# How side-chain replacements affect a minibinder against a PRC-barrel domain-containing protein

The most eye-catching residue at this site is a loop phenylalanine, which has a second phenylalanine right beside it. It belongs to the target, a PRC-barrel domain-containing protein, and the binder facing it is a helical minibinder of 94 residues.

Target sequence: MLISLSDLLTWRLTGGERDFVLQDLLFDPDGRKLAWAIVSPAGFGAAERLLVTASSLGLPEAHDRSLPLHVTDGELQRAPRMAGGREDMLALMATMPPLVVGPFGSPHAPLPAGALPEAETDPRWEAALERYESLADWIGKPVFGRDGEAGSVSDLLYEAQTGRLSHIVVDNGKFFGHERRVVPIFEMVTHADADHGGHIVLDLPLAQIETAPPVADMISG

Starting binder sequence: MSFRDLPEVQLLLALAKLIIRIVFKDEDEAEFLEKLADEAIDSESVEGIEDYFYDLIERVAKEVKDPKESHFYAKMTLQIMINLKRELFLFQSN

Here is the predicted structure of the unmutated complex.
């Protein structure tokens, strides 16, 4: 069963007493397997991001759009933490002039910079980010074939029974007529981190990428 | 109550418009992209949100010359889309 990973981020996490949301997925680009999930309690409060092993995720249930999360309270209590997923959005808000964005639902003032919580970095979180790649970081990366730029990464697909990444979804970059094509991930020969431009290289000519199956043909529903 | 009226949706839309104003310096282009964001939200459609935001992600990634800034804004735009889709699924299930 092939599943879109970007869509999976919107699915309901089930199996616990608390509602969690899936914020991101970390994977081994060499082994091409999901390794970690980043989860947080539901809602926009000062929620922490928790790093849990991907083996804690059950088999996705497409009919219900649900993904089991098998963790104990003890495992959640010991999970590595970072200040919530709102940290990136709060950092963006802190770069805004107060007159450009007023807080919606708060008529007084934007958040003062000193009111934001300082992020504490768990060493286990830093180690995970050094060794594994993030789905959220891969989406938007430029994609090149043998003979030029093919587009950008718009998604990754995985085989749910194995947890293995199977395909890269390439968006060809045409406005309002996006063609999202799926390429087997074994065609990837190079990826670069943000320090090297952050791009993907496929060992395929552009003509072959342009004729690859549409993503809709690979995932039903 | 409409999807647009949700406080969470209002915040996410405001953040998307902020990114548009930071990234796109052409006033006509920025106004156009903001109008399309409003239409995507008002569609109350997962497909409408996806079509708009995948296009916006690619435009953001191409417009910003610095690779780290380009990646940061594209990532934020993706997070906005994911959260909007999540809110829409919740809104439609009530």
């Amino acid at each position: 069963m092939l599943i879109s990973l970007s869509d999976l981020l919107t699915w309901r996490l089930t199996g616990g007493e608390r509602d969690f949301v899936l914020q991101d997925l970390l994977f081994d680009p060499d082994g091409r397997k999901l390794a970690w999930a980043i989860v947080s309690p539901a809602g926009f409060g000062a929620a922490e991001r928790l790093l849990v092993t991907a083996s804690s995720l059950g088999l996705p249930e497409a009919h219900d759009r649900s993904l089991p999360l098998h963790v104990t309270d003890g495992e959640l209590q010991r999970a590595p933490r970072m200040a919530g997923g709102r940290e990136d959005m709060l950092a963006l808000m802190a770069t805004m002039p107060p007159l450009v964005v007023g807080p919606f639902g708060s008529p007084h003032a934007p958040l003062p910079a000193g009111a934001l919580p300082e992020a504490e970095t768990d060493p286990r979180w830093e180690a995970a980010l050094e060794r594994y790649e993030s789905l959220a970081d891969w989406i938007g990366k430029p994609v090149f074939g043998r003979d030029g730029e093919a587009g950008s990464v718009s998604d990754l697909l995985y085989e749910a029974q194995t947890g293995r990444l199977s395909h890269i979804v390439v968006d060809n970059g045409k406005f309002f007529g996006h063609e999202r094509r799926v390429v087997p991930i074994f065609e990837m020969v190079t990826h670069a981190d943000a320090d090297h431009g952050g791009h993907i290289v496929l060992d395929l000519p552009l003509a072959q990428i342009e004729t690859a199956p549409p993503v809709a043909d690979m995932i039903s529903g | 109550m409409s999807f647009r009226d949700l406080p969470e949706v209002q915040l996410l839309l405001a953040l998307a418009k902020l990114i548009i104003r930071i990234v796109f310096k052409d006033e006509d282009e920025a106004e156009f992209l903001e109008k399309l964001a409003d239409e995507a939200i008002d569609s109350e459609s997962v497909e409408g949100i996806e079509d708009y935001f995948y296009d916006l992600i690619e435009r953001v990634a191409k417009e910003v010359k610095d690779p780290k800034e380009s990646h940061f804004y594209a990532k934020m735009t993706l997070q906005i889309m994911i959260n909007l889709k999540r809110e829409l699924f919740l809104f439609q299930s009530n």

That phenylalanine is target F175, and it lies against binder helix 3. Helix 4 runs across the target from A136 and D137 to L9, T10 and V21, while helix 1 meets target F44 and a methionine-rich patch around M93.

All structures and binding outcomes here are computational estimates, with no measurement behind them. Each mutant is compared with the parent sequence, meaning the best design up to that point.

## Mutant 1: positions 62 and 75

Replacing K with M at position 62 and K with G at position 75 is expected to reduce affinity sharply. Binder K62, on helix 3, has no lasting contact with the target, but K75 on helix 4 rests against target A136 and forms a salt bridge with D137.

The mutant has no reliable modelled pose, so the explanation is an inference from the parent. Glycine removes both the charge and the packing surface, and it tends to destabilize helices, which makes position 75 the likelier cause.

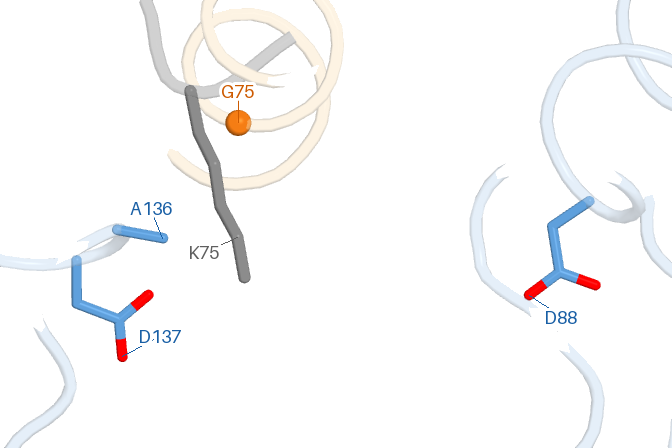
K to G at position 75 near target D88, A136 and D137, with the old side chain in gray, the new one in orange and target residues in blue. Each close-up shows one of several predicted models, with close polar atoms joined by dashes; the text follows the consensus of the predictions, so the two can differ.

## Mutant 2: positions 54 and 86

With Y to M at position 54 and R to Y at position 86, the design ranks far lower. In the parent, Y54 on helix 3 hydrogen bonds to target S6 and lies against S154 and R180. Binder R86, on helix 4, hydrogen bonds to the backbone of target L9 and L22 and touches V21.

Methionine lacks the tyrosine hydroxyl, and tyrosine cannot reproduce arginine's spread of hydrogen bond donors. Either loss could matter, and the mutant cannot be placed on the target with confidence.

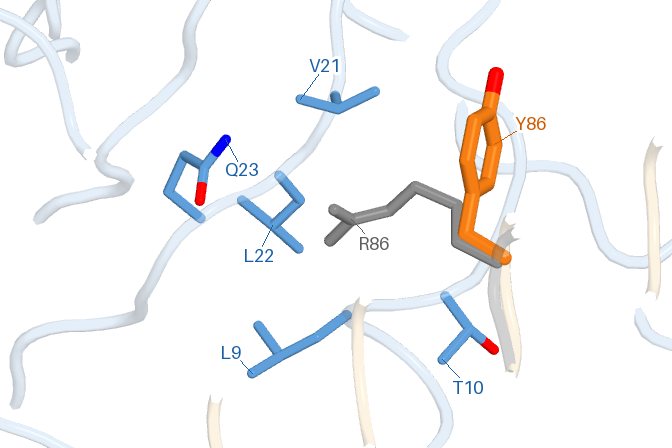
R to Y at position 86, overlaid on the parent's pose, with target L9, T10, V21, L22 and Q23.

## Mutant 3: positions 18 and 59

This mutant carries L to R at position 18 and R to Q at position 59, and its predicted affinity is lower. Binder L18 on helix 1 normally sits against target L92 and M96, while R59 on helix 3 leans on target F175.

No dependable pose emerges. Plausibly, a charge is unwelcome on the greasy patch, or the shorter glutamine covers less of the phenylalanine ring.

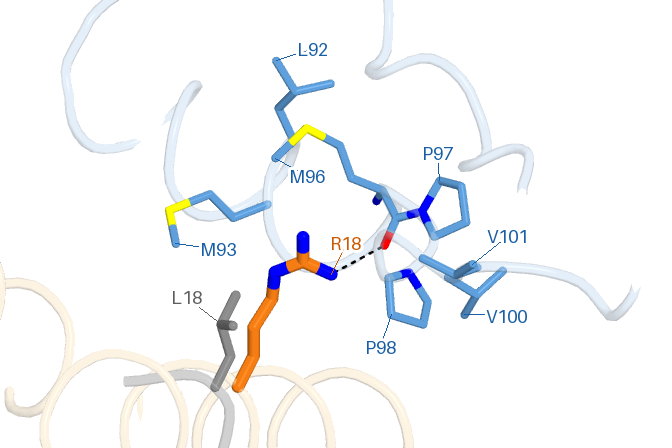
L to R at position 18, with target residues including L92, M93 and M96.

## Mutant 4: positions 54 and 86

Y to W at position 54, together with R to H at position 86, gives a design predicted to bind much worse. Its placement is uncertain, so I can only reason from the parent's contacts. Tryptophan is aromatic but bulkier than tyrosine, with no hydroxyl to offer target S6. Histidine can donate a hydrogen bond, but is probably too short to reach the backbone of target L9 and L22 as arginine does.

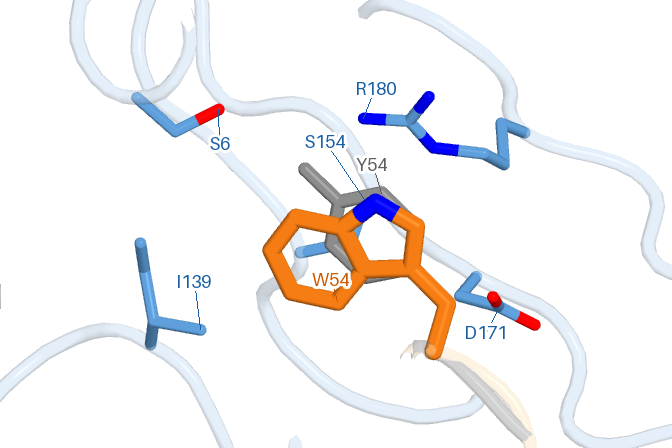
Y to W at position 54, superimposed on the parent's pose, with target S6, I139, S154, D171 and R180.

## Mutant 5: positions 57 and 89

The replacements are I to L at position 57 and F to L at position 89, and predicted affinity is far lower. Binder I57 on helix 3 only grazes target G140, whereas F89 on helix 4 lies against target T10 and R65.

A flat ring suits packing along an arginine, and leucine offers less surface for that. This is a reasonable guess at the cause, but without a trustworthy pose, an effect of the altered branching at position 57 remains possible.

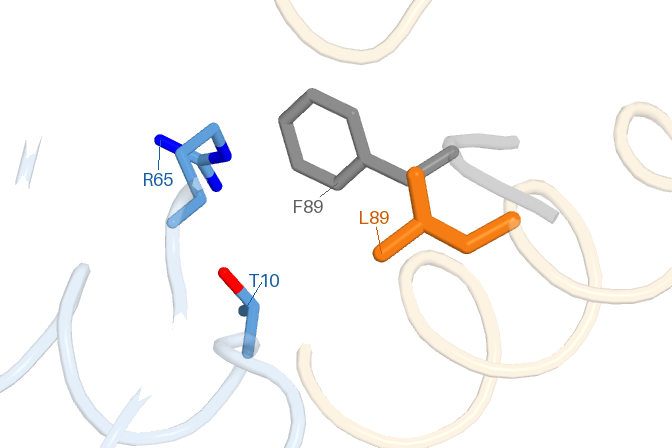
F to L at position 89 beside target T10 and R65.

## Mutant 6: positions 75 and 89

Pairing K to R at position 75 with F to L at position 89 also ranks far lower. Arginine keeps the positive charge that binder K75 presents to target D137, though its broader tip may fit differently beside A136. Again, the modelled complex is too uncertain to show new contacts.

This mutant and the previous one share L89, which adds suspicion to the loss of the ring without isolating it.

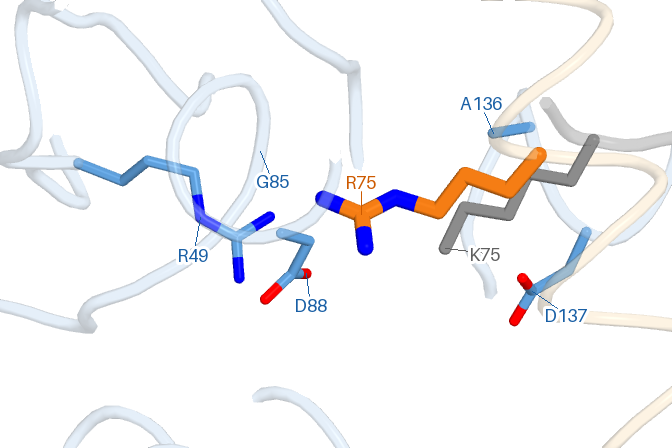
K to R at position 75, with target residues including D88, A136 and D137.

## Mutant 7: positions 78 and 89

L to F at position 78 plus F to Y at position 89 is expected to enhance affinity greatly. On helix 4, L78 touches target A136 and I139. F78 keeps those contacts and also reaches target S6 and L9, bridging separate stretches of the target chain. Binder Y89 retains the ring's packing against target T10 and R65.

Elsewhere, binder L12 picks up target F44 and binder I82 picks up S6, while binder L36 and D55 stop packing against target F176 and H178, respectively. Better filling of a largely hydrophobic space by F78 is the natural reading, although Y89 may contribute. Both replacements are carried forward into the new parent sequence.

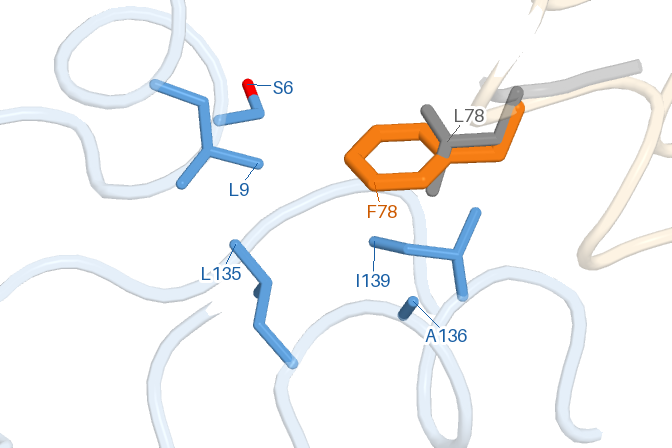
L to F at position 78 among target S6, L9, L135, A136 and I139.

## Mutant 8: positions 55 and 82

Changing D to L at position 55 and I to F at position 82 lowers predicted affinity. On helix 3, position 55 trades a hydrogen bond to target H178 for packing against F175. On helix 4, I82 fits against target S6, L9 and T10, whereas F82 keeps L9, leaves the others and meets Q23.

The binder shifts, bringing its F32 and L36 onto target F175. Those additions evidently do not compensate, perhaps because the ring at position 82 is too large for helix 4 to sit as before.

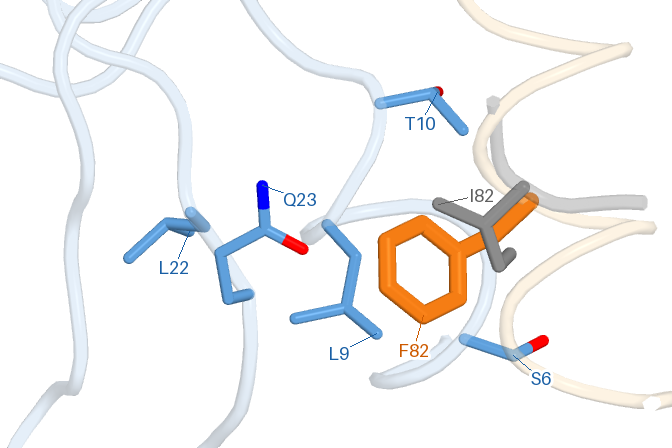
I to F at position 82, with target S6, L9, T10, L22 and Q23.

## Mutant 9: positions 71 and 86

A design with H to V at position 71 and R to F at position 86 is predicted to bind far worse. Binder H71 on helix 4 hydrogen bonds to both the side chain and the backbone of target D137, which valine hardly reaches. Binder F86 lies against target T10 and V21 but cannot donate hydrogen bonds to the L9 and L22 backbone.

Helix 4 thus loses polar anchoring toward both ends, which probably outweighs a new contact between binder M76 and target M89.

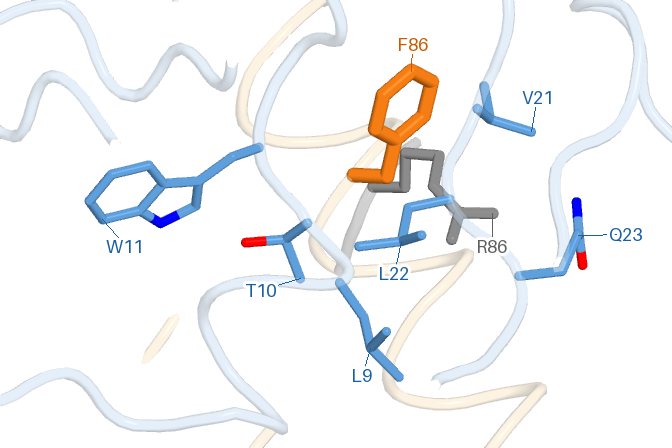
R to F at position 86, with target L9, T10, W11, V21, L22 and Q23.

## Mutant 10: positions 50 and 58

Here helix 3 receives E to D at position 50 and E to N at position 58, and the mutant ranks higher. Both glutamates sit near like charges, binder E50 by target D7 and binder E58 by target D171. The shorter D50 makes no persistent contact. Neutral N58 gives up the glutamate's hydrogen bonds to target H178 and the G173 backbone, and bonds to S152 and D171 instead.

The pose moves, with binder F32 gaining target F176 and binder K85 losing its salt bridge to target D7. Relief of charge repulsion is a likely explanation, though its division between the positions is unknown. This mutant becomes the parent sequence.

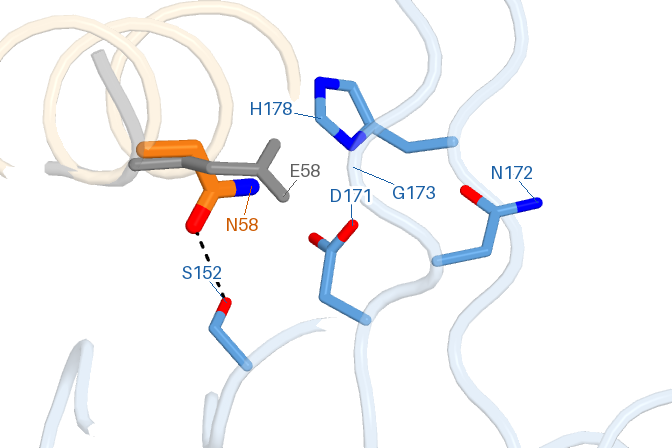
E to N at position 58 near target S152, D171, N172, G173 and H178.

## Mutant 11: positions 75 and 85

With K to L at position 75 and K to M at position 85, predicted affinity is much lower. In the parent, K85 rests on target T10, a role methionine might fill. Leucine, however, cannot replace the salt bridge from binder K75 to target D137.

No convincing pose is available to check this, but it fits the poor showing of the other mutants that replace K75.

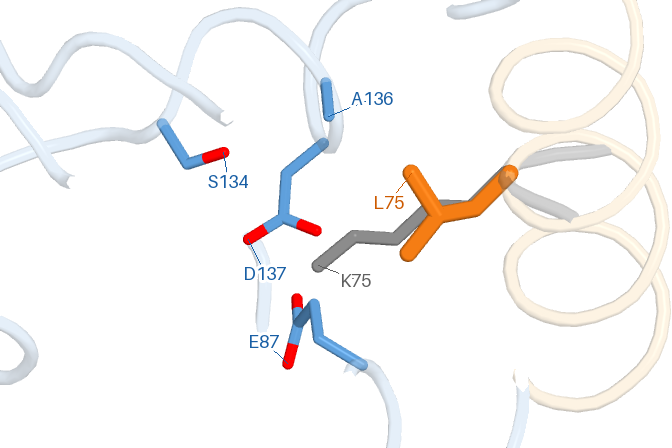
K to L at position 75, laid over the parent's pose, with target E87, S134, A136 and D137.

## Mutant 12: positions 82 and 86

I to K at position 82 and R to N at position 86 are together expected to reduce affinity severely. Binder K82 touches target L9 and Q23 and even hydrogen bonds to the L22 backbone, but it abandons isoleucine's contacts with S6 and T10. Binder N86 only brushes target L9, T10 and V21.

The binder also shifts, and its Y54 loses a hydrogen bond to the backbone of target S154. A lysine one helical turn away apparently cannot stand in for the arginine.

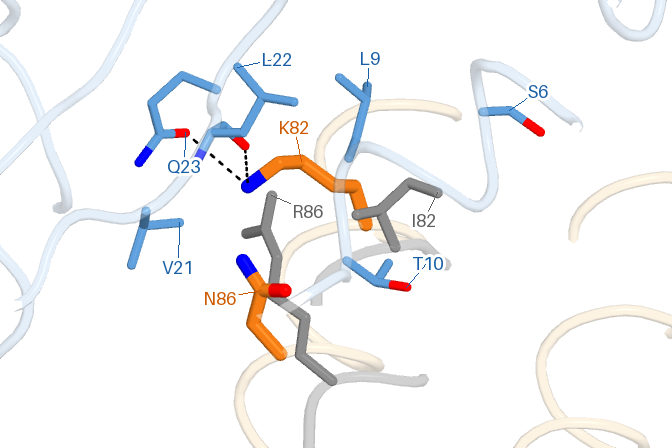
I to K at position 82 and R to N at position 86, with target S6, L9, T10, V21, L22 and Q23.

## Mutant 13: positions 8 and 86

The combination of E to L at position 8 and R to M at position 86 ranks far below the parent. On helix 1, L8 lies against target F44 just as the glutamate does. Binder M86 preserves the packing against target T10 and V21 but loses the hydrogen bonds to the L9 and L22 backbone.

Because the other contacts hold, this is good circumstantial evidence that arginine's polar tip matters, even though position 8 changes too.

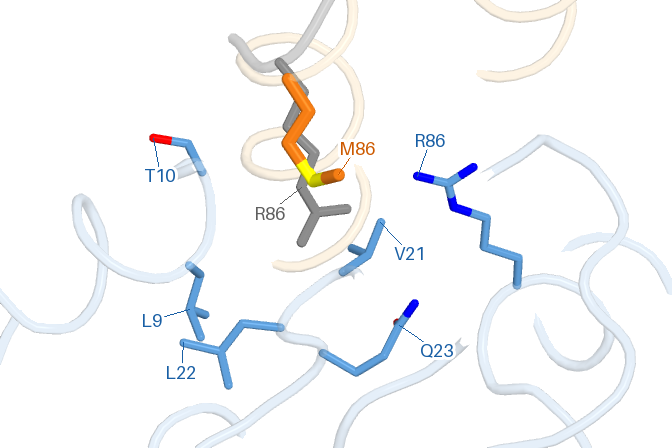
R to M at binder position 86, with target L9, T10, V21, L22, Q23 and the target's own R86.

## Mutant 14: positions 14 and 89

After A to E at position 14 and Y to L at position 89, the design is predicted to bind worse. Binder A14 on helix 1 has no regular partner, and E14 merely skims target V100. Binder L89 makes only faint contact with target T10 and R65, where tyrosine packs against both.

The salt bridge from binder K85 to target D7 returns without rescuing the result. As in the earlier L89 mutants, the missing ring is a plausible cause.

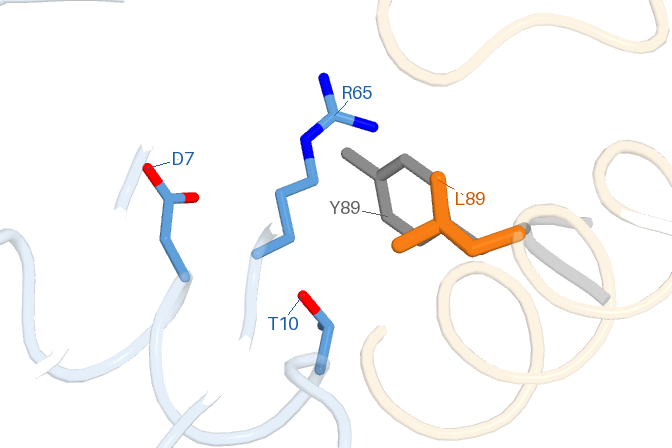
Y to L at position 89 near target D7, T10 and R65.

## Mutant 15: positions 15 and 55

L to Y at position 15 with D to Y at position 55 leaves predicted affinity about the same. On helix 1, Y15 keeps leucine's contact with target M93 and adds M89. Binder Y55 exchanges the hydrogen bond to target H178 for packing against K174 and F175.

Around that target loop, binder L36 gains F175 as binder R59 loses it, binder F32 leaves F176, and binder N58 loses its bond to D171. The gains and losses seem to cancel, and the parent sequence is kept.

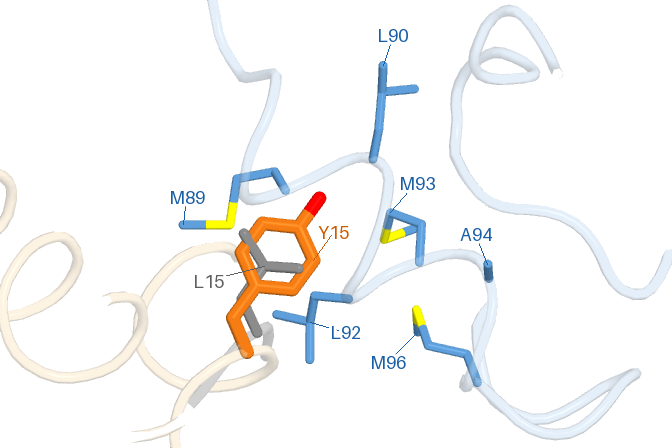
L to Y at position 15, with target residues including M89, L92, M93 and M96.

## The top-ranked design and what the target wants

Mutant 10 is the best overall, with a predicted affinity far higher than the start and a confidently modelled interface. It carries E to D at position 50, E to N at position 58, L to F at position 78 and F to Y at position 89.

Final binder sequence: MSFRDLPEVQLLLALAKLIIRIVFKDEDEAEFLEKLADEAIDSESVEGIDDYFYDLINRVAKEVKDPKESHFYAKMTFQIMINLKRELYLFQSN

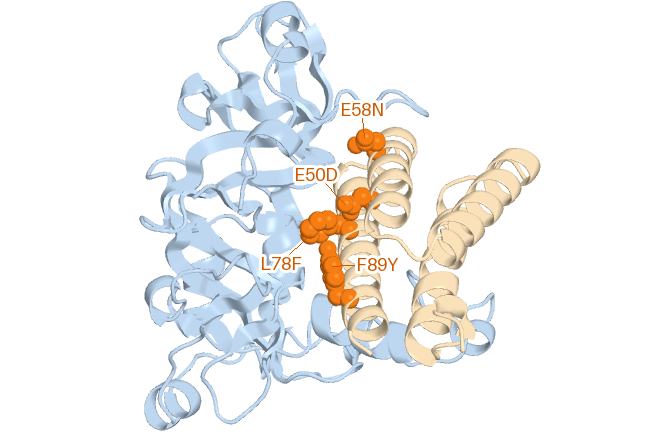
The whole final complex, with the target in pale blue, the binder in pale orange and side chains that differ from the start as orange spheres.

Since the replacements come in pairs, preferences at single positions are inferences. The predictions favor an interface built on binder helix 4, with phenylalanine at 78 spanning target S6, L9, A136 and I139, a compact hydrophobe such as isoleucine at 82, and an aromatic ring at 89 against target T10 and R65. They also favor arginine at 86 for the backbone of target L9 and L22, with lysine at 75 and histidine at 71 facing target D137.

On helix 3, the favored set is tyrosine at 54 for target S6 and S154, a short side chain at 50, and a neutral hydrogen-bonding residue at 58. Helix 1 appears best kept hydrophobic where it meets the target's methionines, and binder positions 15 and 55 tolerate tyrosine together.

The predictions argue against glutamates close to target D7 and D171, a bulky or charged residue at binder position 82, and leucine at 89. Above all, they favor leaving binder K75 and R86 in place, since every mutant that replaces either ranks far lower.